Engineer: The site on this Leptospira GNAT acetyltransferase domain mixes greasy side chains with charges of both signs and exposed backbone. How does a minibinder cover the hydrophobic parts without stranding polar groups?

Target: MEEFVLIKAKIDFIKEVYDLSNSREVRENSLNPSEIPWDVHVEWYNSKIKAAPENLFLIITDVNGEFLGQVRFQAANSEEAVISISLSKTARGRSLASKILEAACKLYAAENLEKRTILAQISKDNIPSIKSFSRAAFIYDSDFELDKKQYILMKKVI

Starting binder: MTAEDIREMVKDFRKNPTKEGSKKARKILKKAIKQNDDSKEFQEAADELYDLYYDFQNGMSFII

This is the structural model for those sequences.
Amino acid sequence: MEEFVLIKAKIDFIKEVYDLSNSREVRENSLNPSEIPWDVHVEWYNSKIKAAPENLFLIITDVNGEFLGQVRFQAANSEEAVISISLSKTARGRSLASKILEAACKLYAAENLEKRTILAQISKDNIPSIKSFSRAAFIYDSDFELDKKQYILMKKVI
Amino acid sequence: MTAEDIREMVKDFRKNPTKEGSKKARKILKKAIKQNDDSKEFQEAADELYDLYYDFQNGMSFII
Repeated sequence: MEEFVLIKAKIDFIKEVYDLSNSREVRENSLNPSEIPWDVHVEWYNSKIKAAPENLFLIITDVNGEFLGQVRFQAANSEEAVISISLSKTARGRSLASKILEAACKLYAAENLEKRTILAQISKDNIPSIKSFSRAAFIYDSDFELDKKQYILMKKVI
Repeated sequence: MTAEDIREMVKDFRKNPTKEGSKKARKILKKAIKQNDDSKEFQEAADELYDLYYDFQNGMSFII
């Protein structure tokens, strides 16, 4: 039985993505823990669902269509894109996260043949995420600092 | 406010992505919403700032 489904984002899940983005877990793991305003979210979401293939925005659901999270890619240049992923509480798990990352990267690569590398920028203390990305074949590249917090850059060749 | 004003904010925020810069970006985005300028140039600049703001606010990669 399928554990999850990836679908291109449509207006249907705008509230679920808003609620996840403003959940305590996401806010506490962000550089700026302040809530994202609803009106800003609406404009961003409408822009993202119309975005070009290089800025792919995916919703993750279970087989019954229930929201499990989101994964998106933002082109950094002609050959590289940055991945972002957030899972709901009910979807959190080391084996599920890595499987979602693998599937999302495969879909992205199939739709963006010019891209060579997917970038992940992960807080150094977010060990569960580092392990999940590693399991999804991302390789440590370098350390960097952003706004006094320590991050690592991990890369996956696609 | 003009598309160029927004593009300058994008440039500044990319160069120095800080919590303070995020607050400034939020203010600019709320002004853009209120202005409701539907020209292509304005909307493209605003979309770029929306993406930059959202990526900063939600981090780049994380698992919950």

Analyst: Its second and third helices lie against the target's I36 to K48 stretch, while its tail reaches the strands around the target's S84 and Q121. Every structure and binding outcome here is computed, not measured.

Engineer: What's the verdict on the first round's binder swaps, I33T+Y54F?

Analyst: Unfavourable, with much weaker predicted binding. Binder I33 rests on the target's D39, V40 and E43, while binder Y54 lies against target I36 and W44 and hydrogen-bonds to H41. Threonine offers less hydrophobic surface and phenylalanine lacks the hydroxyl, but the variant has no reliable placement to show which matters.

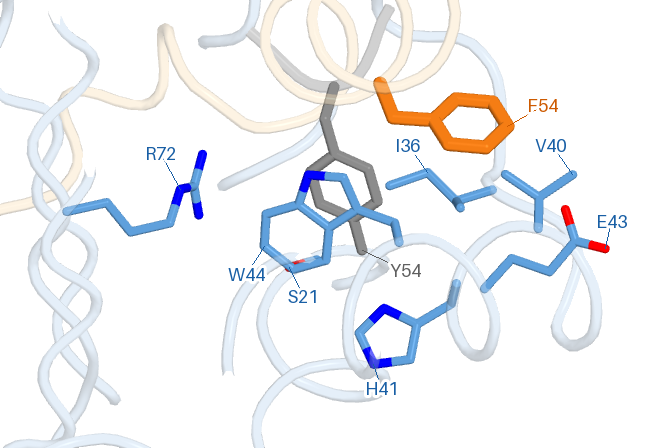
Y54F near target I36, H41 and W44, with the old side chain gray, the new orange and target residues blue. Throughout, dashed lines are the polar contacts of just the one model drawn; only those that persist from model to model count as bonds in the text.

Engineer: Would M60L+I64L bind less well than the baseline?

Analyst: No, it's predicted to bind better, and becomes the baseline. Binder L60 keeps the backbone hydrogen bond to target S84 and the packing against Q121 and L146, adding Y151. Binder L64 still touches target R92 and adds E25. Fuller tail packing may explain the gain, though neither swap is isolated.

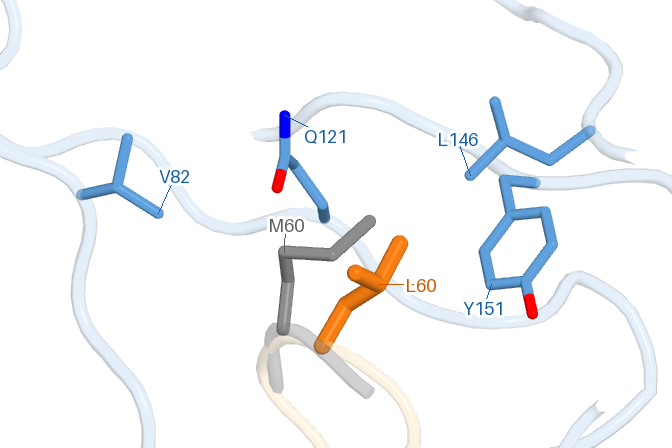
M60L beside target Q121, L146 and Y151.

Engineer: Say what S22G+N58E does to the interaction.

Analyst: It loosens the modelled interaction greatly. Glycine removes binder S22's hydrogen bond to target N32, and may destabilize the second helix. Binder E58 still bonds to target S21, but not R27. Binder L60 also loses its backbone bond to target S84.

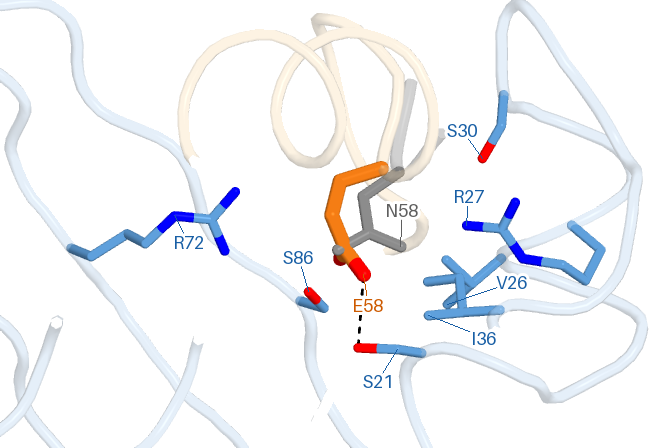
N58E among target S21, R27 and R72.

Engineer: And the verdict on P17F+I63L?

Analyst: Unfavourable: predicted binding falls sharply. Binder F17 adds target L31 to proline's contact with L146. But binder I63 nestles among target I85, L87, A97 and F133, with a backbone bond to S129, whereas leucine only grazes that area. Its different branching may fit poorly, or losing proline may disturb the earlier loop.

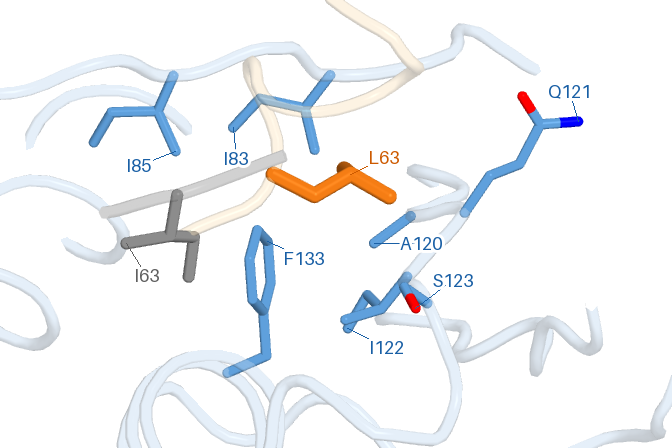
I63L near target I85 and F133, with the old binder laid onto the new pose.

Engineer: Would L60M+L64P bind less well than the baseline?

Analyst: Yes, less well, by prediction. Binder M60 keeps leucine's partners, even target Y151, while binder P64 retains target R92 but loses E25. That suggests a shorter, stiffer tail end is the cost, although methionine could contribute.

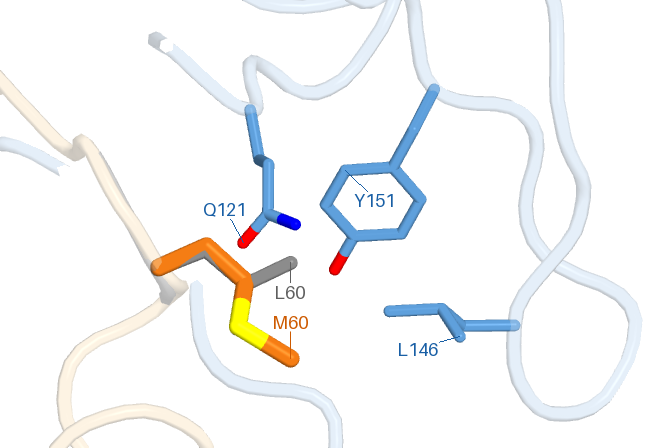
L60M beside target Q121, L146 and Y151.

Engineer: What does Y53V+F56H do to the interaction?

Analyst: It's expected to loosen it severely, and no dependable pose emerges. In the binder's third helix, Y53 covers target I36 and V40, and F56 covers target L31 and N32. Shorter valine and more polar histidine probably give poorer cover.

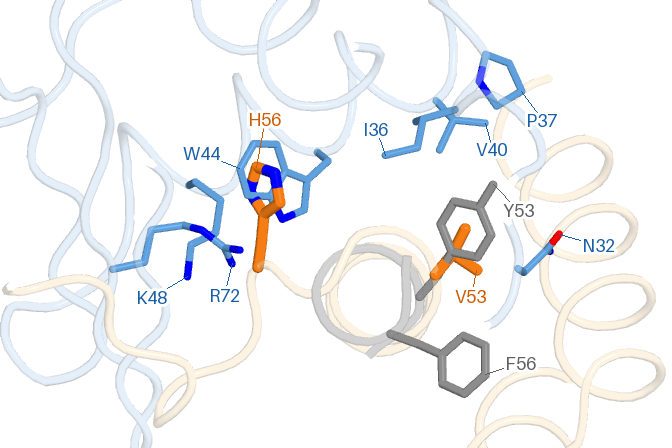
F56H and Y53V laid onto the earlier design's pose, near target N32, I36 and V40.

Engineer: What's the verdict on K30E+Y50A?

Analyst: Favourable: predicted binding improves, and both swaps carry forward. Yet binder E30 trades a salt bridge with target D39 for a like-charge approach. Binder A50 keeps target W44 but gives up tyrosine's contacts with V40 and E43. Alanine favours helices and might relieve crowding, but the contacts don't explain this gain.

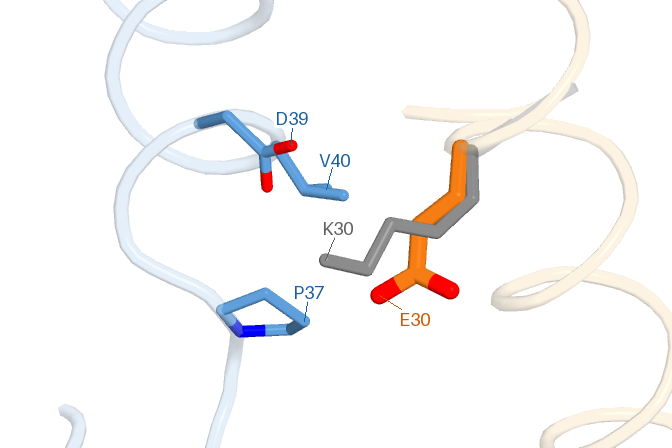
K30E near target P37, D39 and V40.

Engineer: Would I33N+Q57E bind less well than the baseline?

Analyst: Yes, far less well in the prediction, with no trustworthy pose. Asparagine puts a polar group where binder I33 meets target V40. Binder Q57 hydrogen-bonds to target N32 and the backbone of N32 and S34. Glutamate cannot donate hydrogen bonds as that amide does, so either swap could hurt.

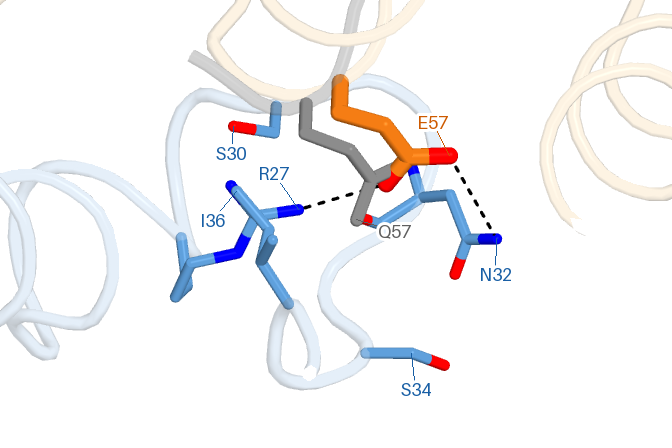
Q57E among target R27, S30, N32 and S34.

Engineer: Say what E30M+F56P does to the interaction.

Analyst: It loosens it drastically in the model, leaving the placement uncertain. Methionine would remove binder E30's repulsion with target D39. Proline, though, takes away binder F56's ring against target L31 and lacks the backbone NH a helix needs, making it the likelier cause.

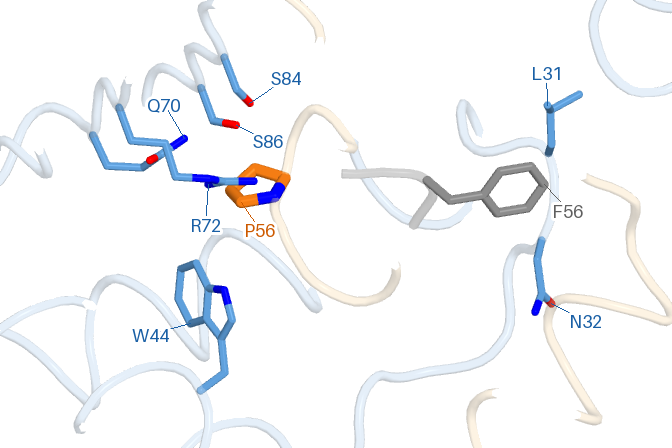
F56P laid onto the earlier design's pose, near target L31 and N32.

Engineer: What's the verdict on D51N+D55E?

Analyst: Neutral. Predicted binding is essentially unchanged, so the baseline stays. Binder N51 gives up aspartate's salt bridge to target K48 and hydrogen bond to W44, bonding to Q74 instead. Binder E55 keeps the bridge to target R72 and also reaches S84. Gains and losses may cancel.

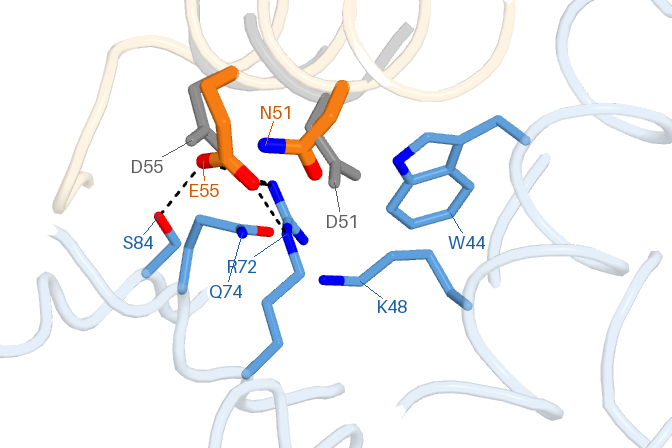
D51N and D55E among target W44, K48, R72, Q74 and S84.

Engineer: Would Y53L+L60S bind less well than the baseline?

Analyst: Yes, the prediction is much worse, without a credible pose. Leucine replaces binder Y53's broad ring over target I36 and V40, and serine removes most of the bulk binder L60 sets against target Q121 and Y151. Both plausibly cost packing.

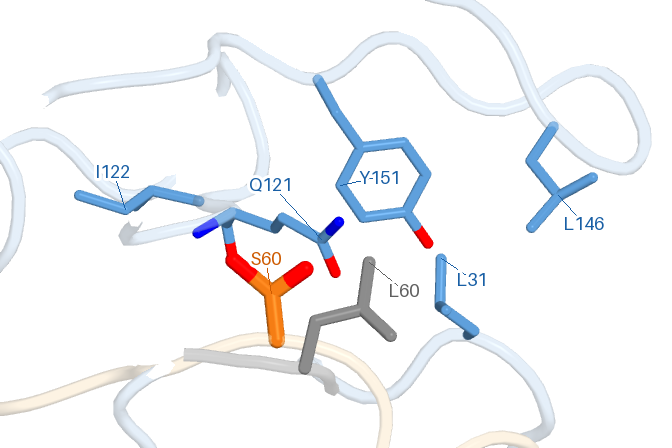
L60S near target Q121, L146 and Y151.

Engineer: What does S22N+I33N do to the interaction?

Analyst: It loosens the predicted interaction greatly, and the binder finds no convincing position. Asparagine may be too long to reproduce binder S22's bond to target N32. Binder I33 again turns polar beside target V40, a repeated suspect, though always with a partner swap.

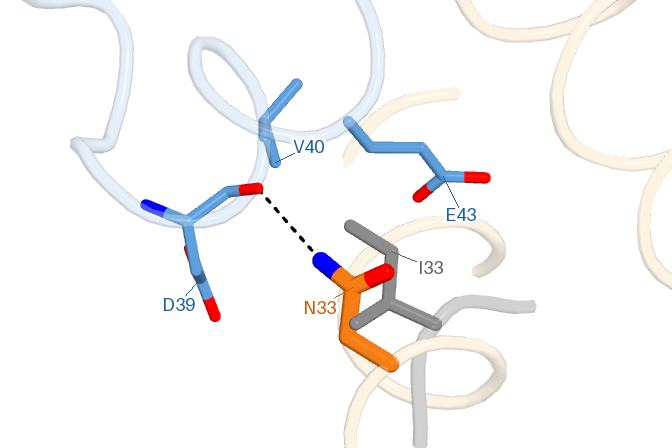
I33N beside target D39, V40 and E43.

Engineer: What's the verdict on N58E+F62G?

Analyst: Favourable, with stronger predicted binding, making this the baseline. Binder E58 keeps the bond to target S21 and gains a salt bridge with R72. Binder G62 gives up phenylalanine's packing on target V26 and N29, and the tail shifts: binder I63 leaves target I85 and L87 for N29, while binder L60 gains target F144. Glycine's flexibility may permit this. With S22G, N58E lacked that bridge and fared badly, so context seems to matter.

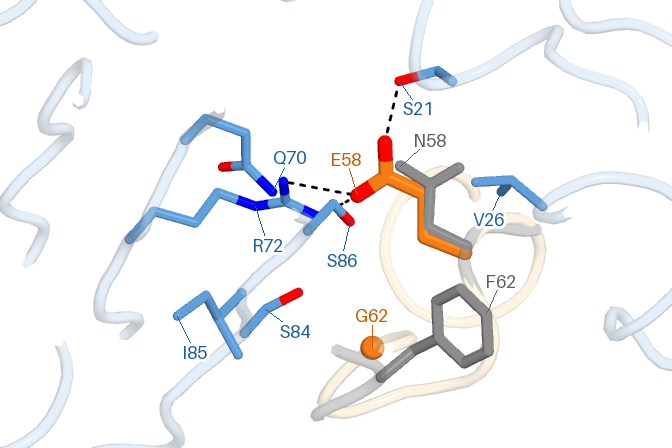
N58E and F62G near target S21, V26, R72 and S84.

Engineer: Would N36K+F56I bind less well than the baseline?

Analyst: No, about as well by prediction, and neither swap is kept. Binder position 36 makes no lasting target contact either way. Binder I56 loses target N32 but still touches L31 and adds a backbone bond to S30, suggesting that a ring is optional here.

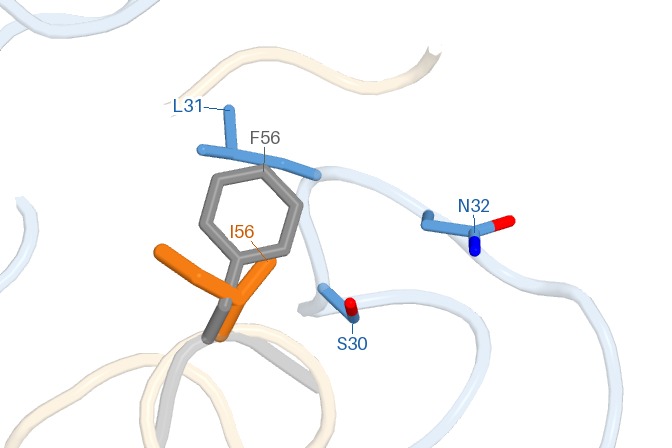
F56I beside target S30, L31 and N32.

Engineer: Say what Q57E+G59Q does to the interaction.

Analyst: It loosens the computed interaction substantially. Binder E57 gains a salt bridge to target R27 but loses hydrogen bonds to the N32 side chain and S34 backbone. Binder Q59 packs against target V82 and S84, which glycine doesn't, while binder S22 loses target N32. The new contacts apparently can't compensate for the disrupted network.

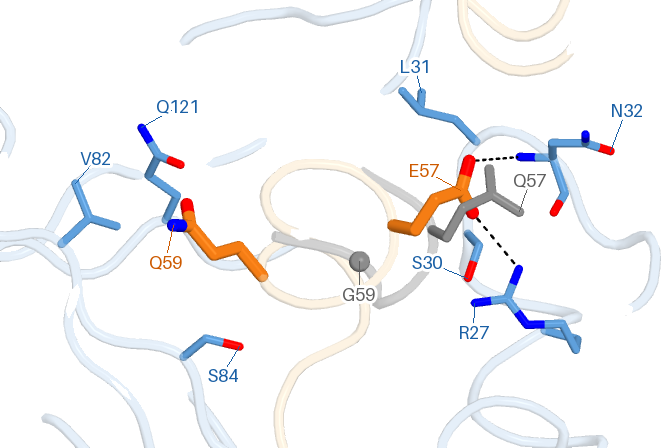
Q57E and G59Q near target R27, N32, V82 and S84.

Engineer: What's the verdict on P17L+K23D?

Analyst: Neutral, with predicted binding about level, so the baseline stands. Binder L17 touches target L146 as proline does. Binder D23 hydrogen-bonds to target N32, which lysine only brushes, without evident benefit.

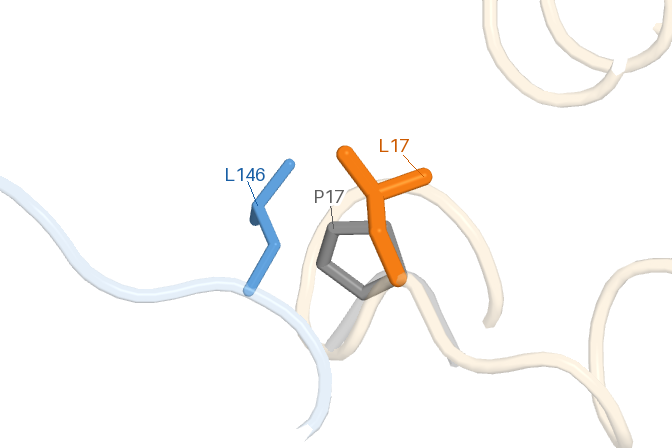
P17L beside target L146.

Engineer: Which design comes out best overall?

Analyst: The one carrying K30E+Y50A+N58E+M60L+F62G+I64L, predicted to bind far better than the start, with a confidently modelled interface.

Final binder: MTAEDIREMVKDFRKNPTKEGSKKARKILEKAIKQNDDSKEFQEAADELADLYYDFQEGLSGIL

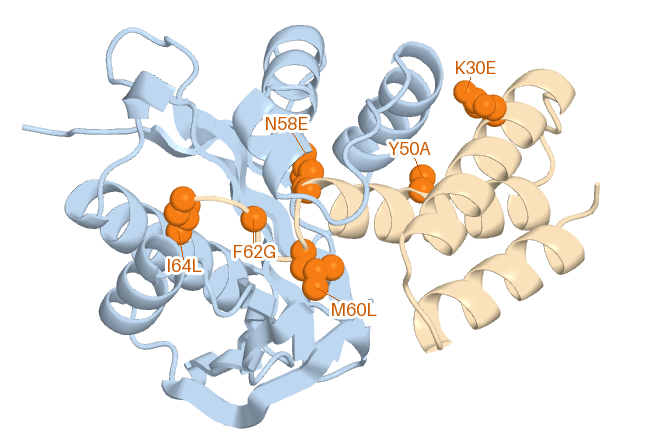
The final complex, with the target pale blue, the binder pale orange and changed side chains as orange spheres.

Engineer: So what does this target want from a binder?

Analyst: The predictions favour hydrophobic cover of the target's I36, V40 and W44, from binder I33 and the tyrosines at 53 and 54, with alanine sufficient at 50. Around target N32, they favour serine at binder 22, neutral glutamine at 57 and a helix-compatible hydrophobe at 56. Acids at binder 55 and 58 suit target R72.

In the binder's tail, they favour leucine at 60 against target Q121 and Y151, serine at 61 bonding to the strand backbones, and glycine at 62. An aliphatic side chain should meet target I85, L87, A97 and F133, a job that passes from binder I63 to L64 in the final design.

Because the swaps come in pairs, individual blame is inferred. Still, the predictions argue against polar residues at binder 33, shrinking 53 or 60, proline in the third helix and glutamate at 57, even when it gains a salt bridge.